# Design review: a minibinder against a bacterial four-helix bundle copper-binding protein

A methionine at the end of a target helix was the most distinctive residue of this site, a flexible, nonpolar side chain on a surface rich in glutamates and histidines. The target was a bacterial four-helix bundle copper-binding protein, and the binder was a helical miniprotein of 85 residues. All structures and outcomes were a model's predictions about the interface, not measurements.

Target sequence: MHTVTAMINAHPNTTDGLDVAKLAECIAACFECAATCTSCADACLAEDMVAELRDCIRTDLDCADICATTGMVLSRRTGSDLTTVKAQLEACRVACAECASECEQHAGMHEHCKVCAEACRRCEKACEELLAVIGN

Starting binder: VDVRELMALLGEILKREEMTDVEGYYKIQRKLKEMVRRGRDDEGLEERAFNEIKFLLREMYKKAGRFDEKKVEEIVEELRRKYNQ

Modelled complex:
């Protein structure tokens, strides 16, 4: 979070009209979620009951890819096309919600699924809140 | 019947109860998914799902040497309350 905010403020483009706090939170949540989902998918592969975790593994991998891309796109402030950014944010919000729901089914049995679900809910919320204010 | 929500709620309760039978837990999930896939989406499906959860919870507690009918009924009632909120 600290470094993300510092880079937003250091960028030569003005922050006038930008919700710096919501942007920074969403960027940070996206990269944390990408790392967490990557780790959770791998942890699921190591479980004895791996066959029951196939859907969790797949949703983790999809969410990790989408969140990593979202974090990178949001970090870029030189583009002119908010339409693509908004579409990516919507996809990320949906992917995080889906991943959170899938991981929550396993959270009582696997701590790594609990941790991942929490990261996905944080990221879902961050995407939702940024979407609500990103209009310009 | 939302299997993801039921299993998330059940998993929280079983963790609190220190019931660590992962195999039994996923047997419940598998059975619920099968019931939703085969079953008609009618008024009785939810009740059949809770009856099946109760049956399989009894088996889990018996296997663990911890069978207590009152405990199993309390878990099912708590699950029903949370699911219907």
């Amino acid at each position: 979070m600290h470094t993300v905010t510092a880079m937003i403020n250091a960028h030569p483009n003005t922050t006038d009209g930008l919700d710096v706090a919501k942007l920074a939170e969403c960027i940070a949540a996206c990269f944390e979620c990408a790392a967490t989902c990557t780790s959770c998918a791998d942890a699921c592969l190591a479980e004895d009951m791996v066959a029951e975790l196939r859907d969790c593994i797949r949703t983790d991998l999809d969410c990790a890819d989408i969140c990593a891309t979202t974090g990178m796109v949001l970090s870029r402030r030189t583009g002119s096309d908010l339409t693509t950014v908004k579409a990516q944010l919507e996809a990320c919000r949906v992917a995080c919600a889906e991943c959170a729901s899938e991981c929550e089914q396993h959270a009582g049995m696997h701590e790594h699924c609990k941790v991942c679900a929490e990261a996905c809910r944080r990221c879902e919320k961050a995407c939702e809140e940024l979407l609500a204010v990103i209009g310009n | 019947v939302d299997v993801r929500e039921l299993m998330a709620l059940l998993g929280e309760i079983l963790k609190r109860e220190e019931m660590t039978d992962v195999e039994g837990y996923y047997k419940i999930q598998r059975k619920l998914k099968e019931m939703v896939r085969r079953g008609r989406d009618d008024e009785g499906l939810e009740e059949r799902a809770f009856n099946e959860i109760k049956f399989l919870l009894r088996e889990m507690y018996k296997k663990a040497g911890r069978f207590d009918e009152k405990k199993v009924e309390e878990i099912v009632e708590e699950l029903r309350r949370k699911y219907n909120q």

That methionine, target Met109, lay against Leu14 of binder helix 1 and Val22 and Tyr25 of binder helix 2. Further along helix 2, Tyr26 met target Met49, Glu52 and His106, and Arg30 paired with target Glu52. On helix 1, Arg4 formed salt bridges with target Glu98 and Glu102. Each candidate carried script-chosen binder mutations and was compared with the current lead, the best design up to that point.

## The Glu52 and Gln105 face of the target

The first candidate changed lysine 15 to asparagine and glutamine 29 to arginine, and it ranked better than the start. On helix 1, Asn15 gave up a salt bridge with target Glu111, but escaped the like charge of target Lys114 and hydrogen-bonded to the backbone of target Gly108. On helix 2, Arg29 kept the hydrogen bond to target Gln105 and reached both the carboxylate and the backbone of target Glu52. Both mutations were carried forward, their separate shares unknown.

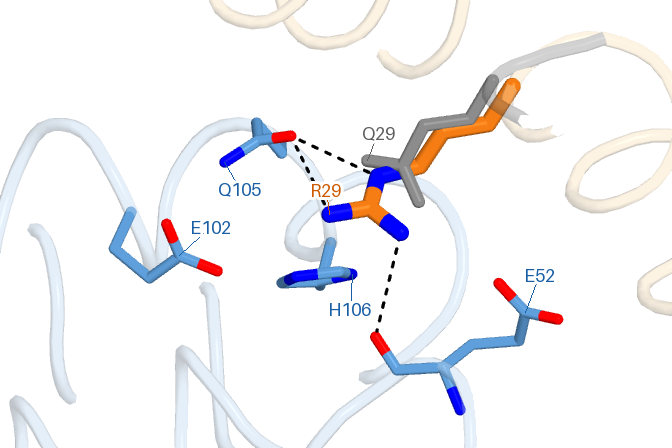
Glutamine 29 to arginine, with the old side chain gray, the new one orange, and target Glu52, Glu102, Gln105 and His106 blue. These views use one predicted model apiece and draw its polar contacts as dashes; some don't hold up in repeat predictions, and the text doesn't count them.

Changing glycine 11 to phenylalanine, asparagine 15 to glycine and arginine 29 to alanine ranked far worse than the current lead. The binder could not be placed reliably. Alanine could not supply the arginine's polar bonds, and a bulky ring may have crowded target Gly108, which Gly11 had only grazed.

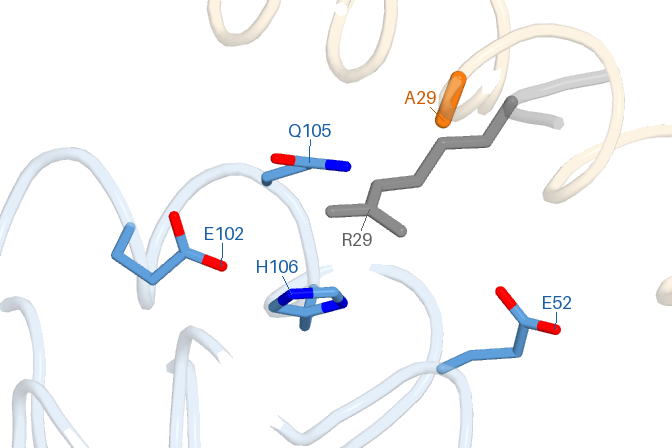
Arginine 29 to alanine, beside target Glu52, Gln105 and His106.

A candidate combining arginine 4 to tyrosine, methionine 7 to threonine and tyrosine 25 to leucine scored far below the current lead. No dependable complex emerged. Met7 had made only marginal contact, so likelier causes were the loss of Arg4's charge beside target Glu98 and Glu102 or of the ring against target Met109.

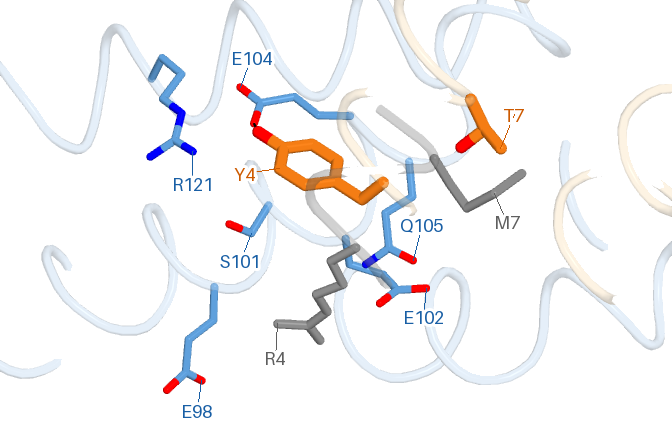
Arginine 4 to tyrosine and methionine 7 to threonine, with target Glu98, Ser101, Glu102 and Gln105.

Mutating arginine 29 to leucine alone was predicted to impair binding. Leucine rested against target Gln105 but could neither hydrogen-bond to it nor engage target Glu52. This isolated change suggested that nonpolar contact was a poor substitute for a charged hydrogen-bond donor on this acidic patch.

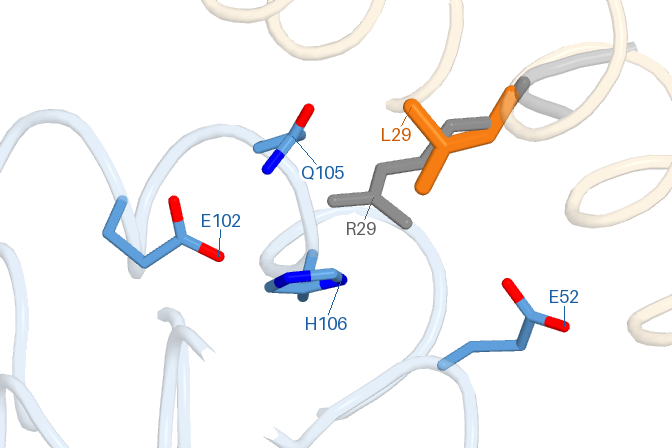
Arginine 29 to leucine, near target Glu52 and Gln105.

With alanine 8 to methionine and arginine 29 to asparagine, the binder was predicted to bind more weakly. The short, neutral Asn29 held the hydrogen bond to target Gln105 but lost target Glu52. Met8 touched target Glu104 as alanine had, while binder Arg4 lost contact with target Gln105. Bonding to that glutamine alone seemed insufficient at position 29, although Met8 may have shared the cost.

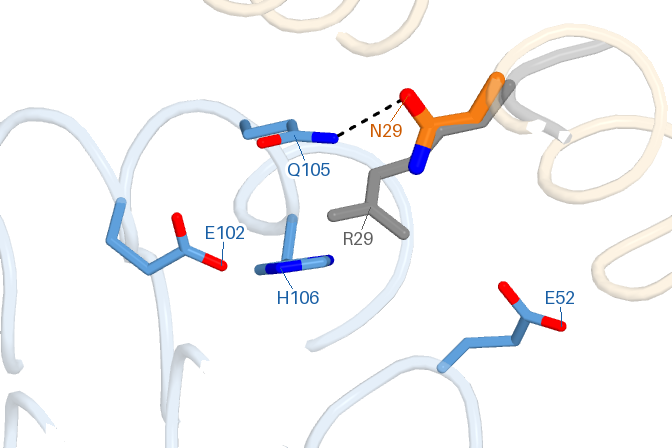
Arginine 29 to asparagine, near target Glu52 and Gln105.

## Around target Met109 and His106

The single mutation of tyrosine 25 to phenylalanine was predicted to improve binding, and this candidate became the current lead. The ring stayed against target Met109, while the hydrogen bond to the backbone of target Gln105 disappeared with the hydroxyl. Burying a hydroxyl strips it of water, and that bond may not have repaid the cost in such nonpolar surroundings.

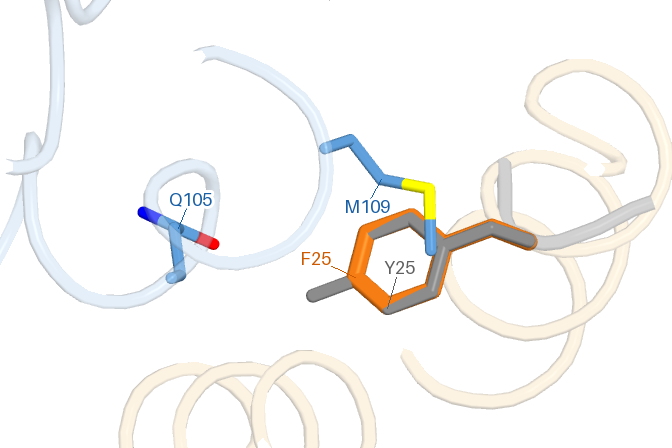
Tyrosine 25 to phenylalanine, with target Gln105 and Met109.

Pairing alanine 8 to glutamate with phenylalanine 25 to valine ranked far worse. The model found no convincing arrangement of the two proteins. Glu8 would have brought a negative charge up to target Glu104, and valine offered target Met109 less surface than a ring, so either could have contributed.

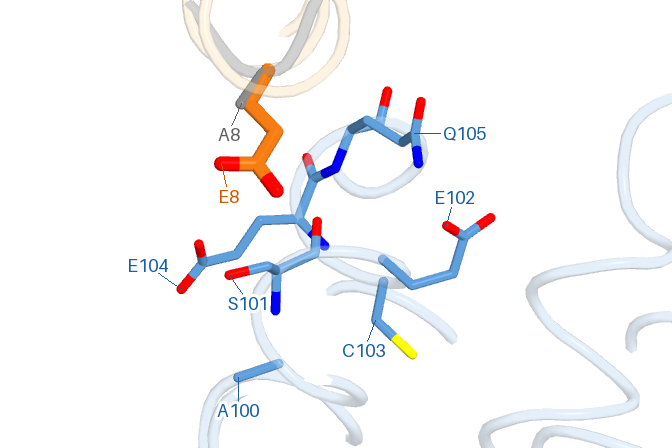
Alanine 8 to glutamate, laid onto the earlier design's pose near target Ser101, Glu104 and Gln105.

Next came tyrosine 26 to histidine with arginine 29 to isoleucine, which scored far below the current lead. His26 still touched target Met49 and Glu52 and bonded to target His110, but lost the tyrosine's hold on target His106. Ile29 merely leaned on target Gln105, without the arginine's polar bonds. New contacts, including a salt bridge from binder Lys33 to target Asp55, apparently did not compensate.

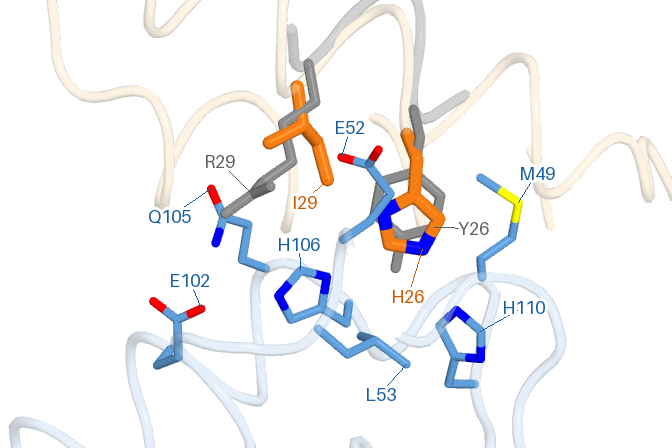
Tyrosine 26 to histidine and arginine 29 to isoleucine, with target Met49, Glu52, Gln105, His106 and His110.

Mutating phenylalanine 25 to glutamine, tyrosine 26 to alanine and arginine 30 to lysine was predicted to impair binding severely. The binder's position became uncertain. Lysine preserved the charge facing target Glu52, so removing both rings from the middle of helix 2 was the more plausible cause.

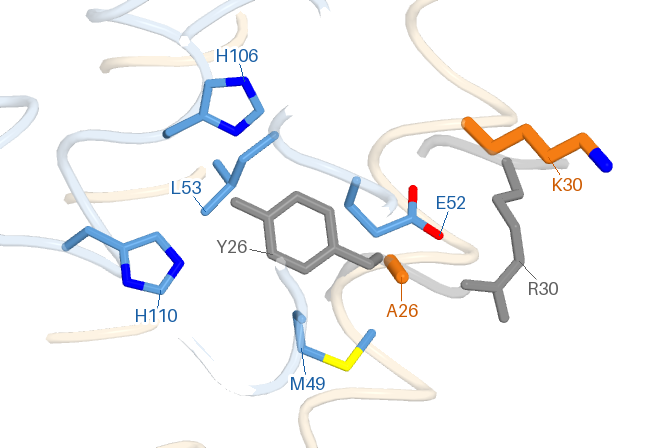
Tyrosine 26 to alanine and arginine 30 to lysine, laid onto the earlier design's pose beside target Met49, Glu52, His106 and His110.

The candidate with leucine 14 to tyrosine, phenylalanine 25 to valine and arginine 29 to methionine ranked far worse. Tyr14 and Val25 both still reached target Met109, but Met29 retained only the arginine's contact with target His106. Binder Asn15 also lost its bond to the target backbone. Keeping the target methionine covered did not appear to be enough.

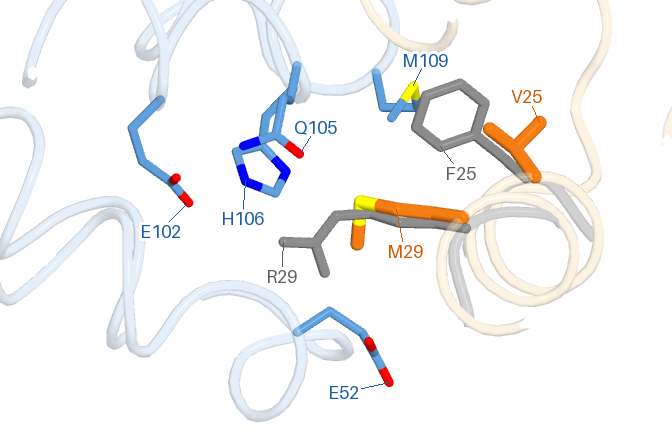
Arginine 29 to methionine and phenylalanine 25 to valine, with target Glu52, Gln105, His106 and Met109.

Together, alanine 8 to threonine, glutamate 23 to phenylalanine and arginine 29 to tyrosine scored far below the current lead. There was no trustworthy structure to inspect. Tyrosine could not replace the salt bridge to target Glu52, and branched threonine suits a helix less well than alanine, but the effects could not be separated.

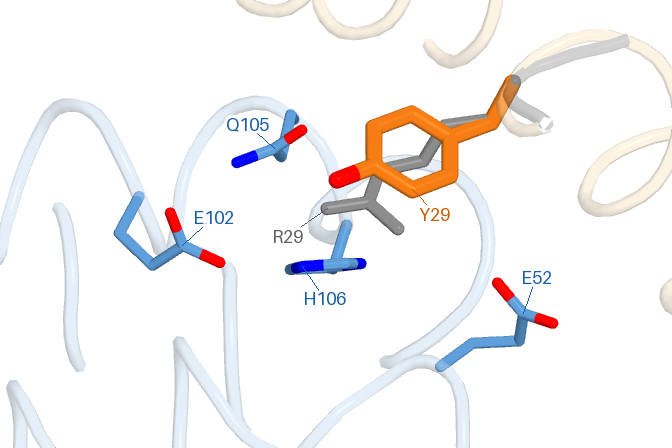
Arginine 29 to tyrosine, laid onto the earlier design's pose near target Glu52, Gln105 and His106.

## The target's Met49 edge and binder helix 3

Changing glutamate 12 to asparagine, valine 22 to lysine and phenylalanine 55 to arginine ranked better, and all three mutations entered the current lead. Where Val22 had touched only target Met109, Lys22 extended across target Met49, Met109 and His110. Position 12 still just brushed target Gly108, and position 55 on helix 3 made no lasting contact before or after. Lysine's long hydrocarbon stem was the most visible explanation, though it was never tested alone. The overall shift toward positive charge may also have suited this acidic site.

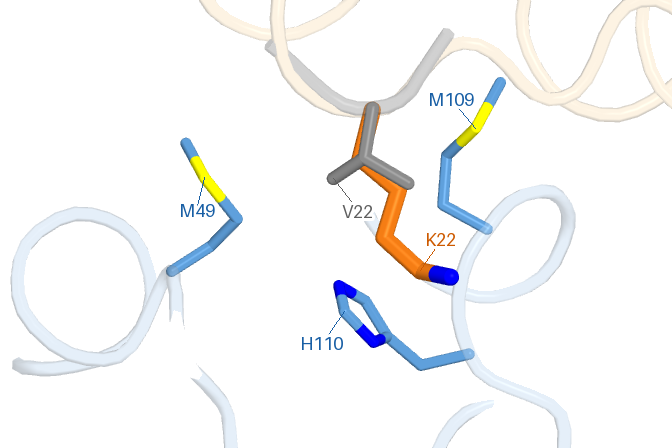
Valine 22 to lysine, with target Met49, Met109 and His110.

Changing lysine 62 to arginine left the ranking about level, and the mutation was not kept. This helix 3 position retained its charge, and neither side chain engaged the target consistently.

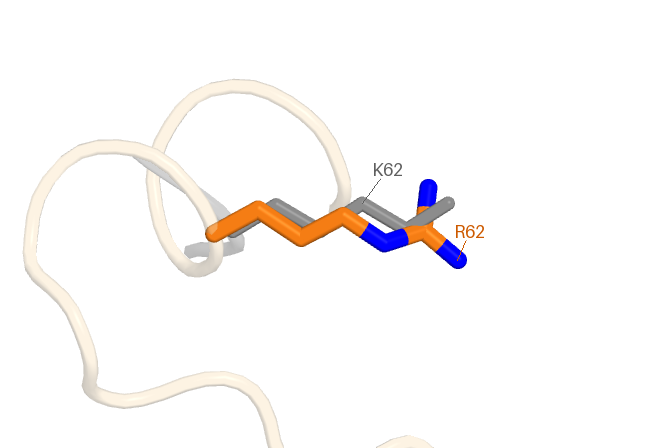
Lysine 62 to arginine, with no target residue near enough to be drawn.

A candidate carrying leucine 14 to isoleucine, glutamate 23 to arginine and tyrosine 26 to phenylalanine was predicted to bind far more weakly. Ile14 stayed on target Met109, and Arg23 settled against target Met49. Phe26 remained well surrounded but lacked the hydrogen bonds to target His106 and His110. Binder Asn15 also lost its backbone bond, and binder Lys22 left target Met49. The hydroxyl at position 26 therefore seemed useful, unlike that at 25, although the accompanying mutations left room for doubt.

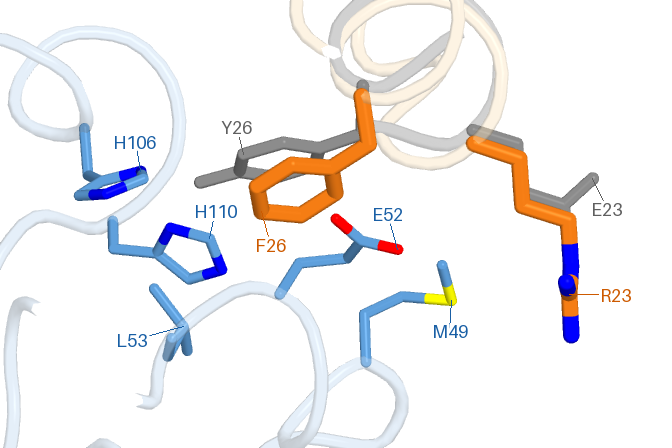
Tyrosine 26 to phenylalanine and glutamate 23 to arginine, with target Met49, Glu52, His106 and His110.

## Binder helix 2 and the rim of the interface

The combination of phenylalanine 25 to isoleucine and arginine 29 to tyrosine ranked far worse. How it would sit on the target was unresolved. It removed both the ring beside target Met109 and the charge beside target Glu52, and either loss may have unsettled the interface.

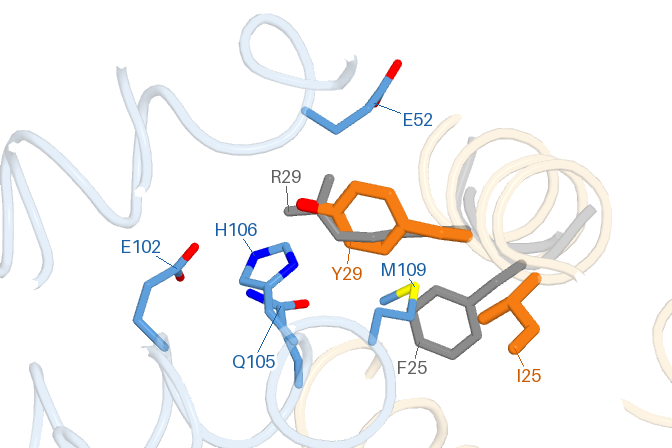
Arginine 29 to tyrosine and phenylalanine 25 to isoleucine, with target Glu52, Gln105 and Met109.

Mutating alanine 8 to serine and lysine 22 to phenylalanine put the candidate far below the current lead. Ser8 added a hydrogen bond to the backbone of target Glu104, and binder Arg29 gained a salt bridge with target Glu102. Phe22 kept target Met109 and His110 but missed target Met49. These contacts did not readily explain so large a drop, though the lost positive charge or serine's lower helix preference may have mattered.

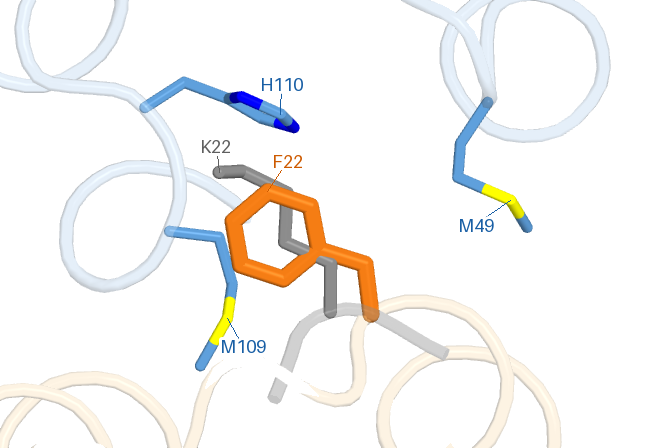
Lysine 22 to phenylalanine, with target Met49, Met109 and His110.

On its own, glutamate 23 to valine ranked about the same and was not adopted. Both side chains only skimmed target Met49, suggesting that this rim position contributed little.

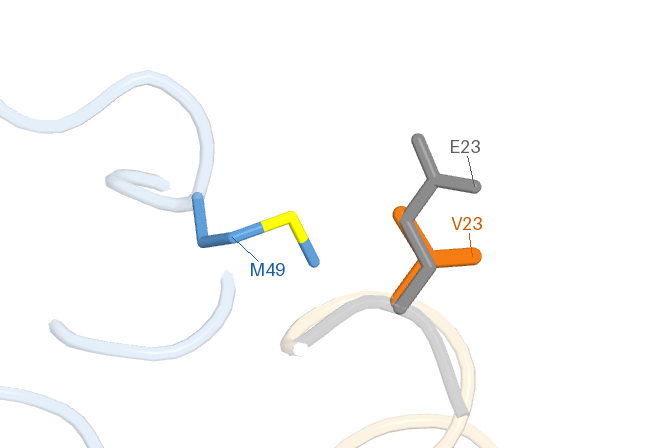
Glutamate 23 to valine, beside target Met49.

Leucine 14 to asparagine, together with lysine 22 to glutamate, was predicted to impair binding greatly. The smaller, polar Asn14 lost contact with target Met109. Glu22 still lay against both target methionines and hydrogen-bonded to target His110, but its charge sat close to target Glu47, and binder Tyr26 lost its own bond to that histidine. Reduced nonpolar cover and charge repulsion were both plausible causes.

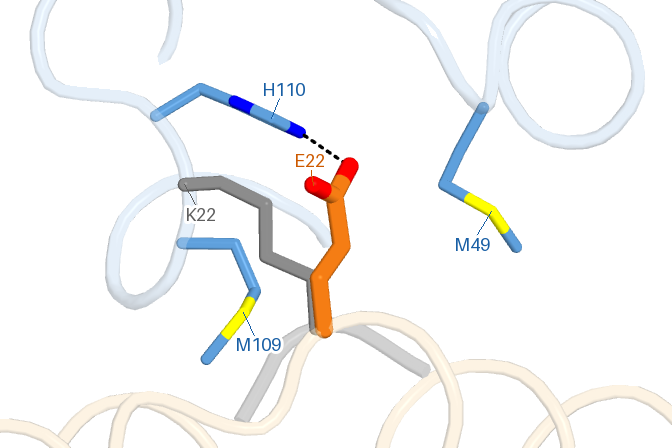
Lysine 22 to glutamate, with target Met49, Met109 and His110.

The mutation of glutamate 5 to lysine scored about level with the current lead and was not retained. Neither residue at this helix 1 position made persistent contact with the target, so added positive charge did not seem to help by itself.

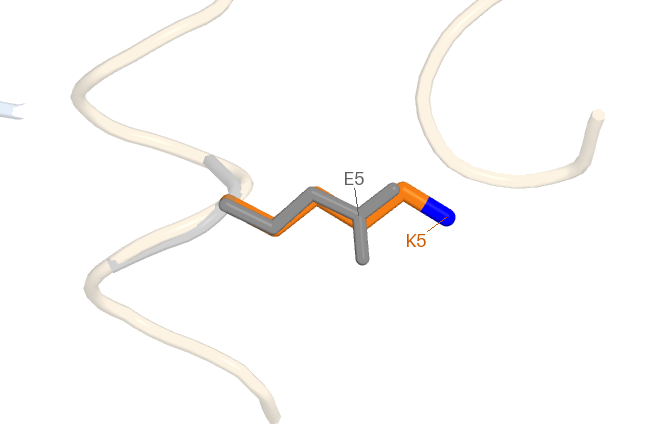
Glutamate 5 to lysine, with no target residue close enough to be shown.

## The whole interface

The best design overall was the lead that emerged when Lys22 was introduced. It ranked far better than the start, and its interface was predicted with confidence. It carried lysine 15 to asparagine, glutamine 29 to arginine, tyrosine 25 to phenylalanine, glutamate 12 to asparagine, valine 22 to lysine and phenylalanine 55 to arginine.

Final binder: VDVRELMALLGNILNREEMTDKEGFYKIRRKLKEMVRRGRDDEGLEERAFNEIKRLLREMYKKAGRFDEKKVEEIVEELRRKYNQ

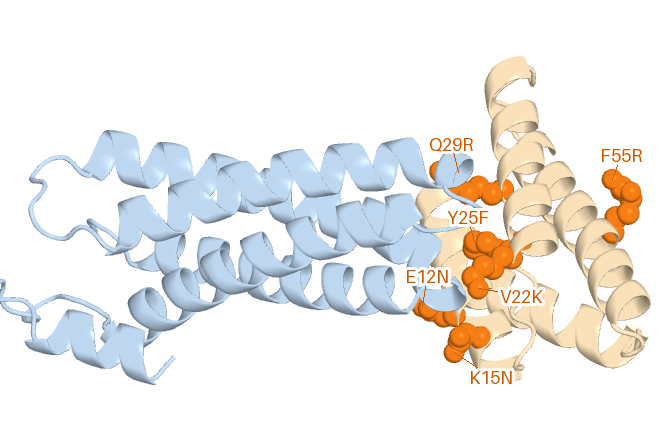
The final complex, with the target pale blue, the binder pale orange and the side chains that differ from the start as orange spheres.

The predictions favored nonpolar cover for target Met109, supplied by binder Leu14, Phe25 and the stem of Lys22, which also reached target Met49 and His110. They favored different rings at neighboring binder positions: phenylalanine at 25 against the methionine, and tyrosine at 26, where a hydroxyl could bond to target His106 and His110.

Around this center, they favored long, positive side chains facing the glutamates, with binder Arg29 bridging target Glu52 and Gln105, Arg30 also on target Glu52, and Arg4 on target Glu98 and Glu102. On binder helix 1, a small Ala8 beside target Glu104 and Asn15 bonded to the backbone of target Gly108 completed the interface. Support was most direct for Phe25 and Arg29, where single mutations isolated the effect; the other preferences were inferred from contacts and combined changes.

The predictions argued against neutral replacements for binder Arg29, the loss of either aromatic ring, a short polar residue at 14, and acidic residues at 8 or 22 near target glutamates. The single mutations tried at binder positions 5, 23 and 62 made little predicted difference.